Researcher: The binder covers a surface of strands and loops, with a little helix, on a nuclear transport factor 2 family protein from Streptomycetaceae.

The target sequence, possibly one domain of the protein, is MGMDQVALEAALHDAEQRLQAAVRSGDAQALDLLLDDRVIYTGPDGSTMTKEEDLGAHRSRTLAVEVFDQQDLHVTVVDSTGITRVLAGLEGTAGGHPFKARLRYTRTWIHADGTWRVLAAHASAVPDLG

The starting minibinder, 72 residues long, is LGFFYTIVRLYRSGEIPLPLFRNLLVIFMVFGEPTEVEKEYADRITQAIRDGDRKKLDETADEFIAYAEANS

Modelled complex:
Amino acid sequence: MGMDQVALEAALHDAEQRLQAAVRSGDAQALDLLLDDRVIYTGPDGSTMTKEEDLGAHRSRTLAVEVFDQQDLHVTVVDSTGITRVLAGLEGTAGGHPFKARLRYTRTWIHADGTWRVLAAHASAVPDLG
Amino acid sequence: LGFFYTIVRLYRSGEIPLPLFRNLLVIFMVFGEPTEVEKEYADRITQAIRDGDRKKLDETADEFIAYAEANS
């Protein structure tokens, strides 16, 4: 693993943390910078949202994620491609009504022009067995 | 009134788009402890979405809203 690989992995780890912080704060400007314009998010039901749809949800504040509790994280970099796999407990509101969830995210990132941006993301529900 | 009622109202008012409504339905069904009646309505709504039947989707959503308000 060369020096560029280690630096790219550290940068991807930092980008993942900045993405999570932007989600927790509803910071659509930060999200805009972290998402490639071509990004498609696939939700737990298999439906998709474009970048504009995803940013719109955050800008409206109709959906607010107040807790994003990272429970597991794996980071992989191959050349200019990055994968983050995150298990997280979420708490927030939709229309002011509280919700809780536990989701596993797989995000595919691309490194270009000195920065990491998300090109694809998918979330799966991880229910409690309790 | 609970989470499911709230997200159905948000969808029907146009405050959330269909893809986000679909995501929140899964969150509700997996984590929200739906009642038997709520499961039945959520299943009917899901089927209408799968069928591409917007009229049935909207009618079923309105039916649930009326049910929930009458039983609150």

Modeller: Every structure and binding outcome we discuss is a computational prediction, not a measurement.

Researcher: T6, in the binder's first helix, rests against target G95 and H97. What is the predicted verdict on T6Q: tighter, looser or the same binding?

Modeller: Looser, so the starting design remains the current lead. Q6 keeps those neighbours and binder L24 gains target L63, but binder F3 loses its backbone hydrogen bond to target H97, and binder I16 leaves target T62. The longer side chain may shift how the binder sits.

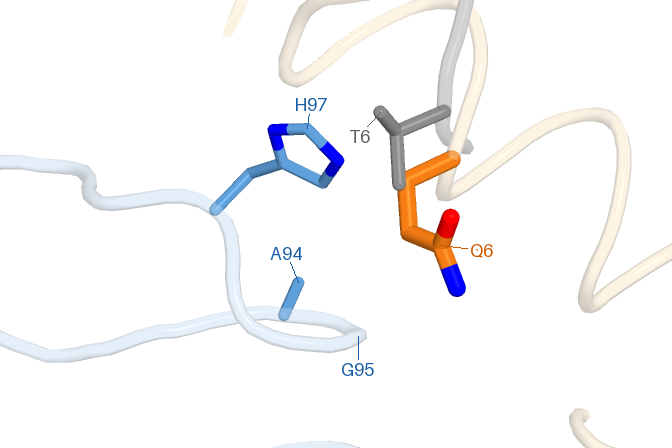
T6Q, with the old side chain gray, the new one orange, and target A94, G95 and H97 blue. Only one of the repeated predictions is pictured each time, with dashes for its possible hydrogen bonds; the text follows the consensus of the predictions, so the two can differ.

Researcher: Binder L20, in the second helix, only grazes target M49, A57 and L63. What is the expected outcome of L20F?

Modeller: Probably unchanged binding, so leucine stays. The ring settles against those same residues, but filling more of this hydrophobic patch apparently brings no net benefit.

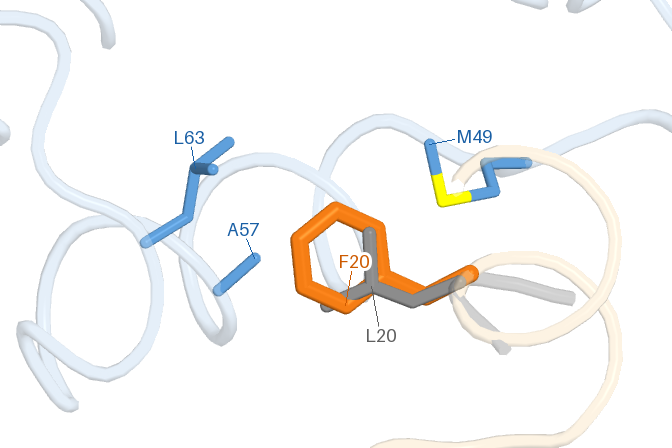
L20F beside target M49, A57 and L63.

Researcher: In the same helix, binder I27 sits against target A101. Does I27T improve predicted binding?

Modeller: No, it is a large regression and is dropped. The variant cannot be placed reliably on the target. Threonine is smaller and more polar, so it probably gives up an important hydrophobic contact.

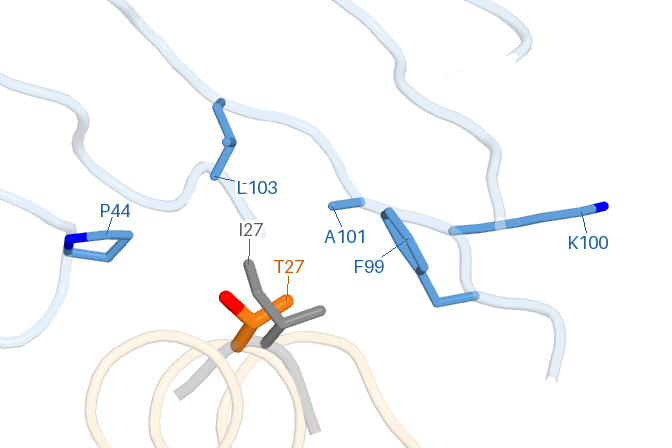
I27T laid onto the earlier design's pose, with target P44, F99, K100, A101 and L103.

Researcher: Binder N23, also in the second helix, touches target P44 and hydrogen bonds to target D45 and S47. How would binding shift with N23Q?

Modeller: It is predicted to strengthen, making this variant the current lead. Q23 lies against target G43 and P44. Its extra methylene may fit this stretch better, though the contacts don't explain why that outweighs the old hydrogen bonds.

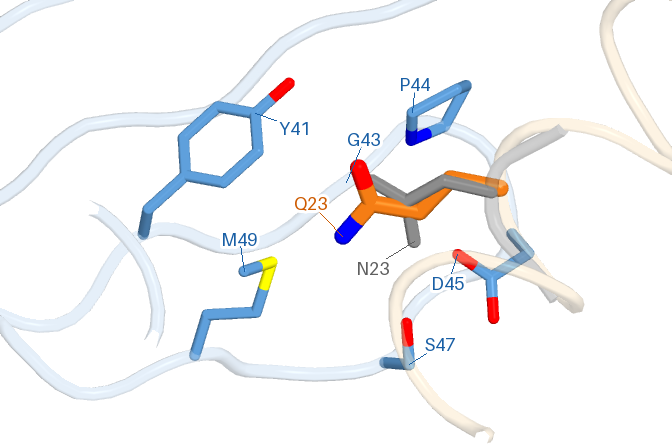
N23Q among target Y41, G43, P44, D45, S47 and M49.

Researcher: Next door, binder R22 forms a salt bridge with target D45 and touches target S47. What is the modelled verdict on R22L?

Modeller: About the same binding, so arginine stays. L22 leans on target D45, while binder L10 loses target G95. Leucine cannot form a salt bridge, which suggests that this charge pair contributes little overall.

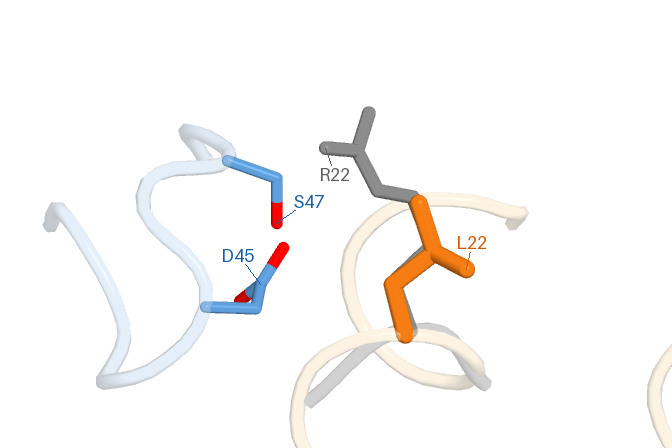
R22L beside target D45 and S47.

Researcher: Binder P19, early in the second helix, hardly reaches target S47, T48 and M49. What outcome is expected from P19V?

Modeller: Probably improved binding, and the mutation joins N23Q in the current lead. V19 nestles against target M49, although binder R22 loses target S47. Valine's branched hydrocarbon probably suits the nonpolar methionine.

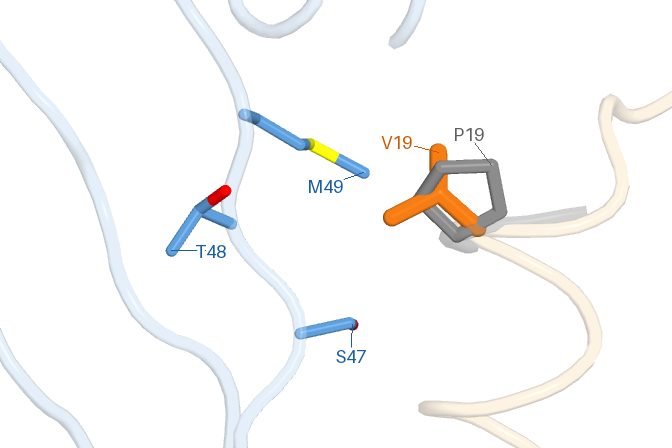
P19V beside target S47, T48 and M49.

Researcher: Now take V19P with A61S. Binder V19 touches target M49, while A61, in the binder's fourth helix, has no lasting target contact. Is the pair a predicted improvement?

Modeller: No, a regression, and neither mutation is kept. P19 makes a backbone hydrogen bond to target S47 but gives up the packing on target M49, and S61 stays unengaged. The previous variant points to losing valine as the likely cause, though A61S is not tested alone.

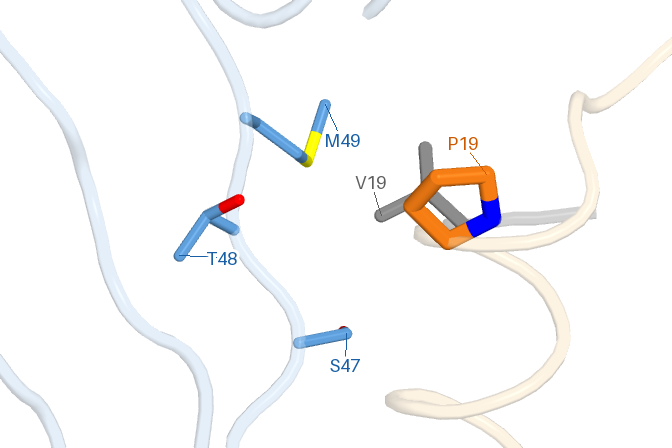
V19P beside target S47, T48 and M49.

Researcher: G2, in the binder's opening loop, just brushes target H97. How would binding shift with G2Y?

Modeller: It is predicted to weaken, so glycine stays. Y2 also merely brushes target H97, leaving the result unexplained by contacts. Glycine's backbone freedom might be useful here.

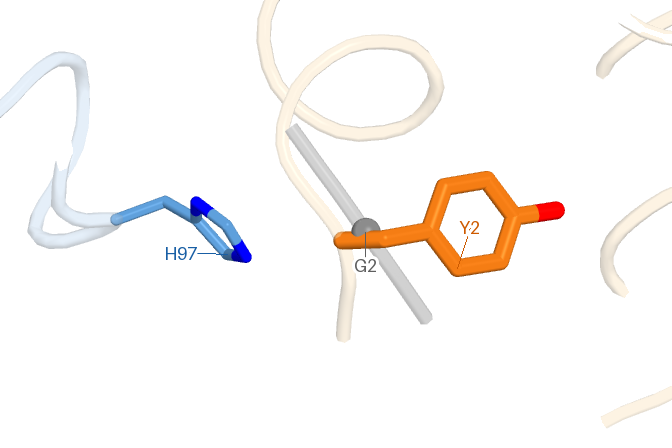
G2Y near target H97.

Researcher: D51, in the binder's third helix, makes no persistent contact with the target. Is D51N predicted to bind tighter, looser or the same?

Modeller: About the same, and it isn't carried forward. N51 doesn't engage the target either, so this charge seems to matter little.

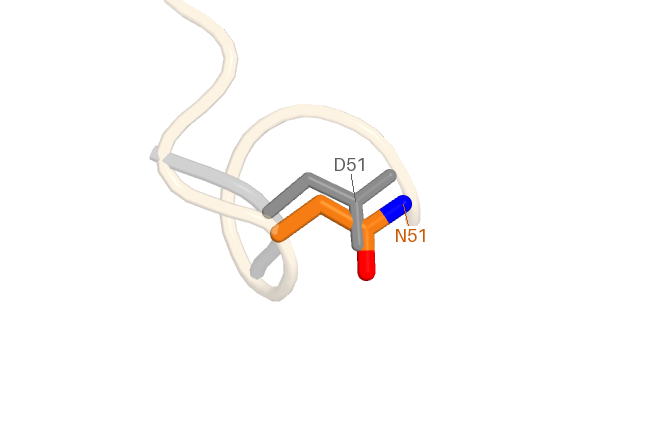
D51N, with no target residue close enough to be drawn.

Researcher: Back to binder I27, which rests on target A101. What is the expected outcome of I27A?

Modeller: Probably much diminished binding, so isoleucine stays. A27 has no stable hold on the target. Alanine adds no polar group, so together with I27T this suggests that the position needs hydrophobic bulk to reach the target's strand.

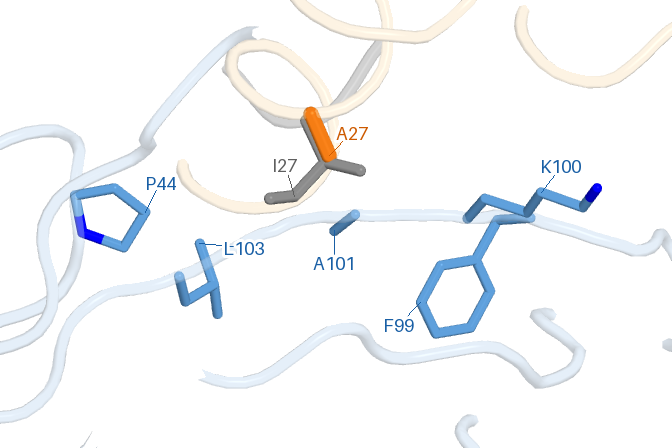
I27A with target P44, F99, K100, A101 and L103.

Researcher: E15, in a binder loop, has only marginal contact with target T62. Does E15Q improve predicted binding?

Modeller: No, it is neither better nor worse, and the current lead stands. Q15 is just as peripheral to target T62, which probably explains why removing the charge does so little.

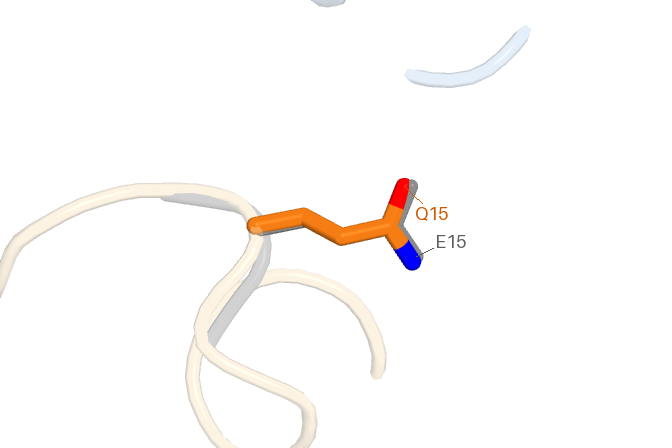
E15Q, with no target residue near enough to be shown.

Researcher: Binder F31, late in the second helix, lies among target K100, A101, R102, A125, V126 and P127. How would binding shift with F31Q?

Modeller: It is expected to weaken, so phenylalanine stays. Q31 touches target R102 and hydrogen bonds to the backbone of target R102 and V126. Binder L10 gains target H97 and binder L20 gains target T62 and L63, but binder F3 loses target A94 and H97, hydrogen bond included. The new polar bonds apparently cannot replace the ring's broad packing.

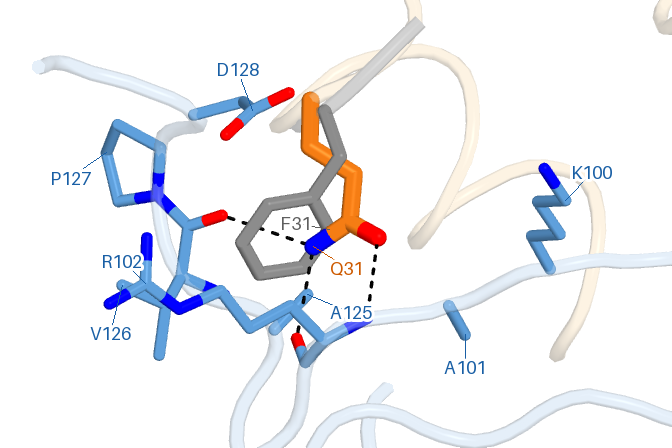
F31Q, with the old binder laid onto the new pose, near target K100, A101, R102, A125, V126 and P127.

Researcher: In the first helix, binder F3 touches target A94, H97 and F99, with a backbone hydrogen bond to that histidine. In the second, binder V26 touches target P44 and D45. What is the predicted verdict on F3L with V26Y?

Modeller: Tighter, and both mutations enter the current lead. L3 keeps only packing against target H97, and Y26 lies on target P44 and D45. Binder R22 regains target S47, while binder Q23 loses target P44 and binder V30 loses target A125. Aromatic rings often sit well against proline, which may help, but neither mutation can be credited separately.

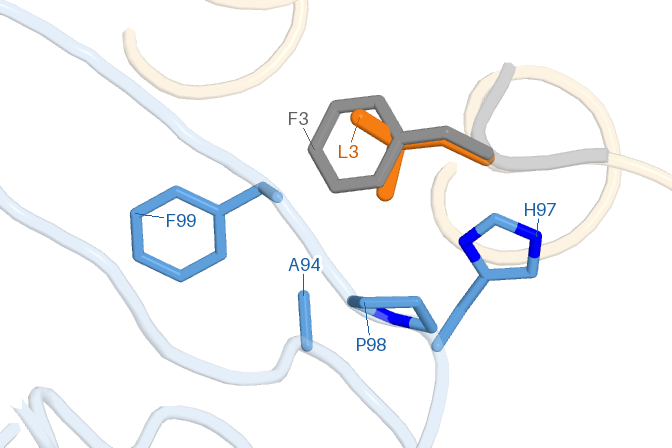
F3L beside target A94, H97, P98 and F99.

Researcher: Binder F31 still spans target K100 to R102 and A125 to P127. What is the expected outcome of F31L?

Modeller: Probably diminished binding, so it is set aside. L31 retains only target A101, A125 and P127. Binder I27 trades target A101 for P44, binder V30 loses target P127, and binder L24 gains target L63. Since glutamine also falls short, the site seems to prefer a large, flat ring, with hydrophobicity alone not enough.

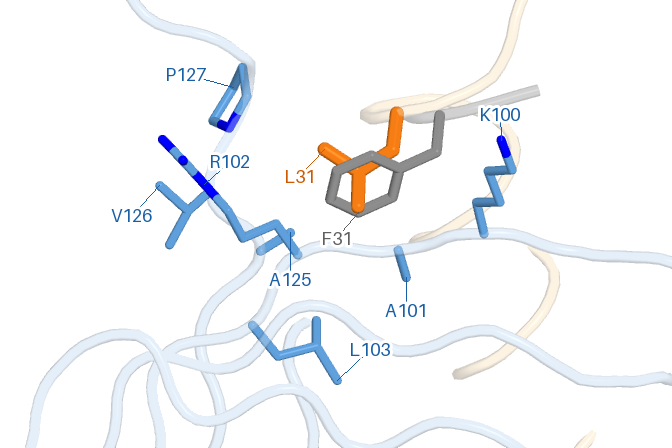
F31L among target K100, A101, R102, A125, V126 and P127.

Researcher: Binder L10, in the first helix, rests on target T62 and G95. Binder R22 touches target D45 and S47, forming a salt bridge with the aspartate. Is L10D with R22Y a predicted improvement?

Modeller: No, a large regression, and both are dropped. No dependable bound arrangement emerges. Burying a charge in place of leucine could be costly, and tyrosine may fit poorly, but this variant cannot separate the two.

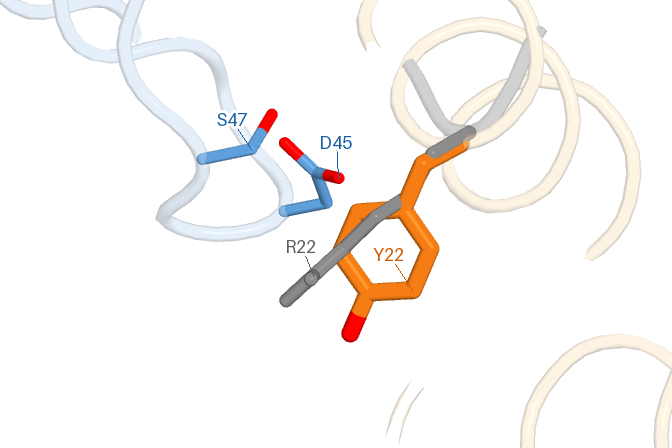
R22Y, with the variant laid onto the earlier design's pose, beside target D45 and S47.

Researcher: With binder R22 still on target D45 and S47, and binder F31 on the patch around target A101 and P127, how would binding shift with R22Y plus F31L?

Modeller: It is predicted to weaken greatly, so the current lead holds. Y22 scarcely meets target D45, and L31 again keeps only target A101, A125 and P127. Binder L20 loses target M49, binder I27 loses target A101, and binder Q23 loses a hydrogen bond that the current lead makes to the backbone of target S47. Binder L10, Q23 and L24 gain target A94, D45 and L63, respectively. F31L alone costs less, so tyrosine probably adds to the damage.

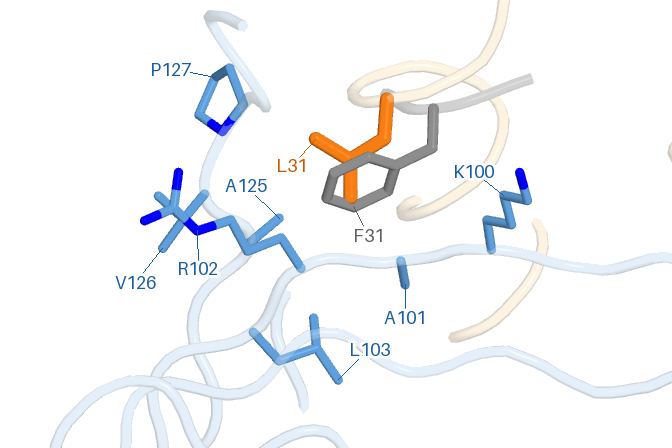
F31L in the paired variant, with target K100, A101, R102, A125, V126 and P127.

Researcher: R22F alone replaces that same arginine, with its salt bridge to target D45 and contact with target S47. What is the modelled verdict?

Modeller: Looser, so arginine remains. F22 only skims target D45, which binder Q23 now touches. Leucine is tolerated in an earlier lead, so an awkward aromatic ring seems a likelier cause than lost charge alone, though the backgrounds differ.

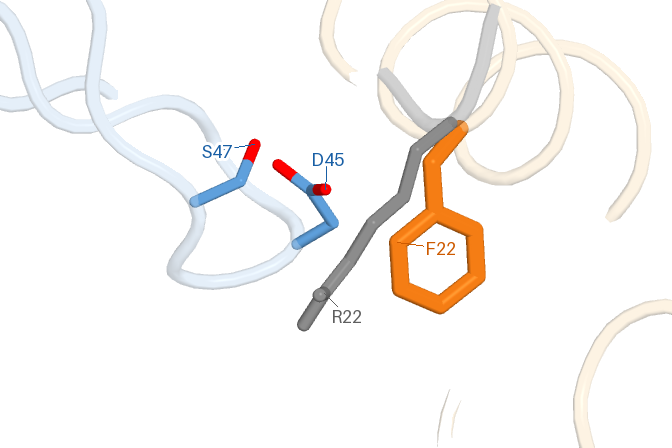
R22F beside target D45 and S47.

Researcher: In the current lead, binder L20 rests against target M49. What is the expected outcome of L20I?

Modeller: Probably unchanged binding, so leucine is kept. I20 holds target M49 and adds A57, and binder L24 gains target L63, but binder Q23 loses its hydrogen bond to the backbone of target S47. As with phenylalanine, the site seems to accept another hydrophobic shape without rewarding it.

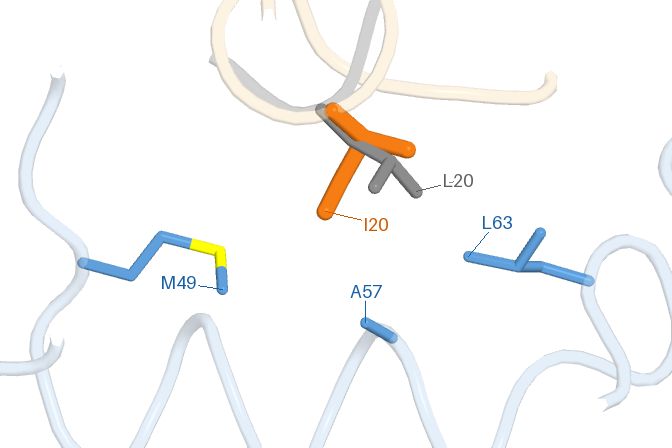
L20I beside target M49, A57 and L63.

Researcher: Which design is best overall?

Modeller: The one carrying F3L, P19V, N23Q and V26Y. Its predicted binding is far better than the starting design's, and its interface is modelled with confidence.

Its sequence is LGLFYTIVRLYRSGEIPLVLFRQLLYIFMVFGEPTEVEKEYADRITQAIRDGDRKKLDETADEFIAYAEANS

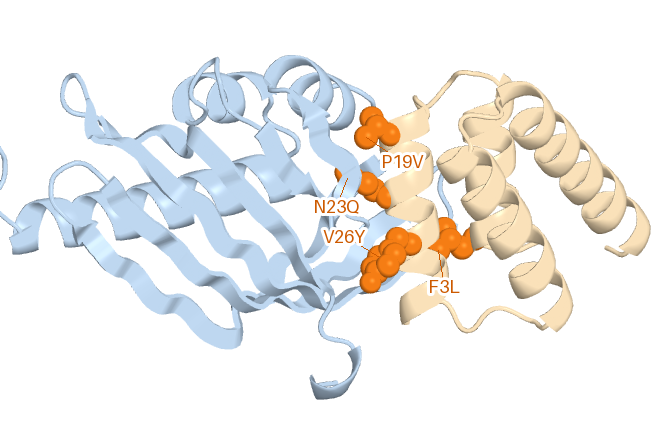
The whole final complex, with the target pale blue, the binder pale orange and the side chains that differ from the start as orange spheres.

Researcher: What does this target want from a binder?

Modeller: The predictions favor an interface carried mainly by the binder's second helix, with a bulky hydrophobic I27 against target A101 and an aromatic F31 across target K100 to R102 and A125 to P127. They also favor valine at binder position 19, against target M49, and glutamine at 23, which in the final design hydrogen bonds to target S47, including its backbone. Binder Y26 on target P44 and D45 and binder L3 on target H97 are supported only as a pair. The first helix also lays T6 against target G95 and H97, and L10 against target T62 and G95.

Binder position 20 accepts leucine, isoleucine or phenylalanine, position 22 takes arginine or, in an earlier lead, leucine, and the charges at 15 and 51 appear dispensable. The predictions argue against shrinking binder I27, removing the ring at 31, putting an aromatic residue at 22, restoring proline at 19, or using glutamine at 6 or tyrosine at 2. Aspartate at 10 is suspect too, though it appears only alongside another mutation.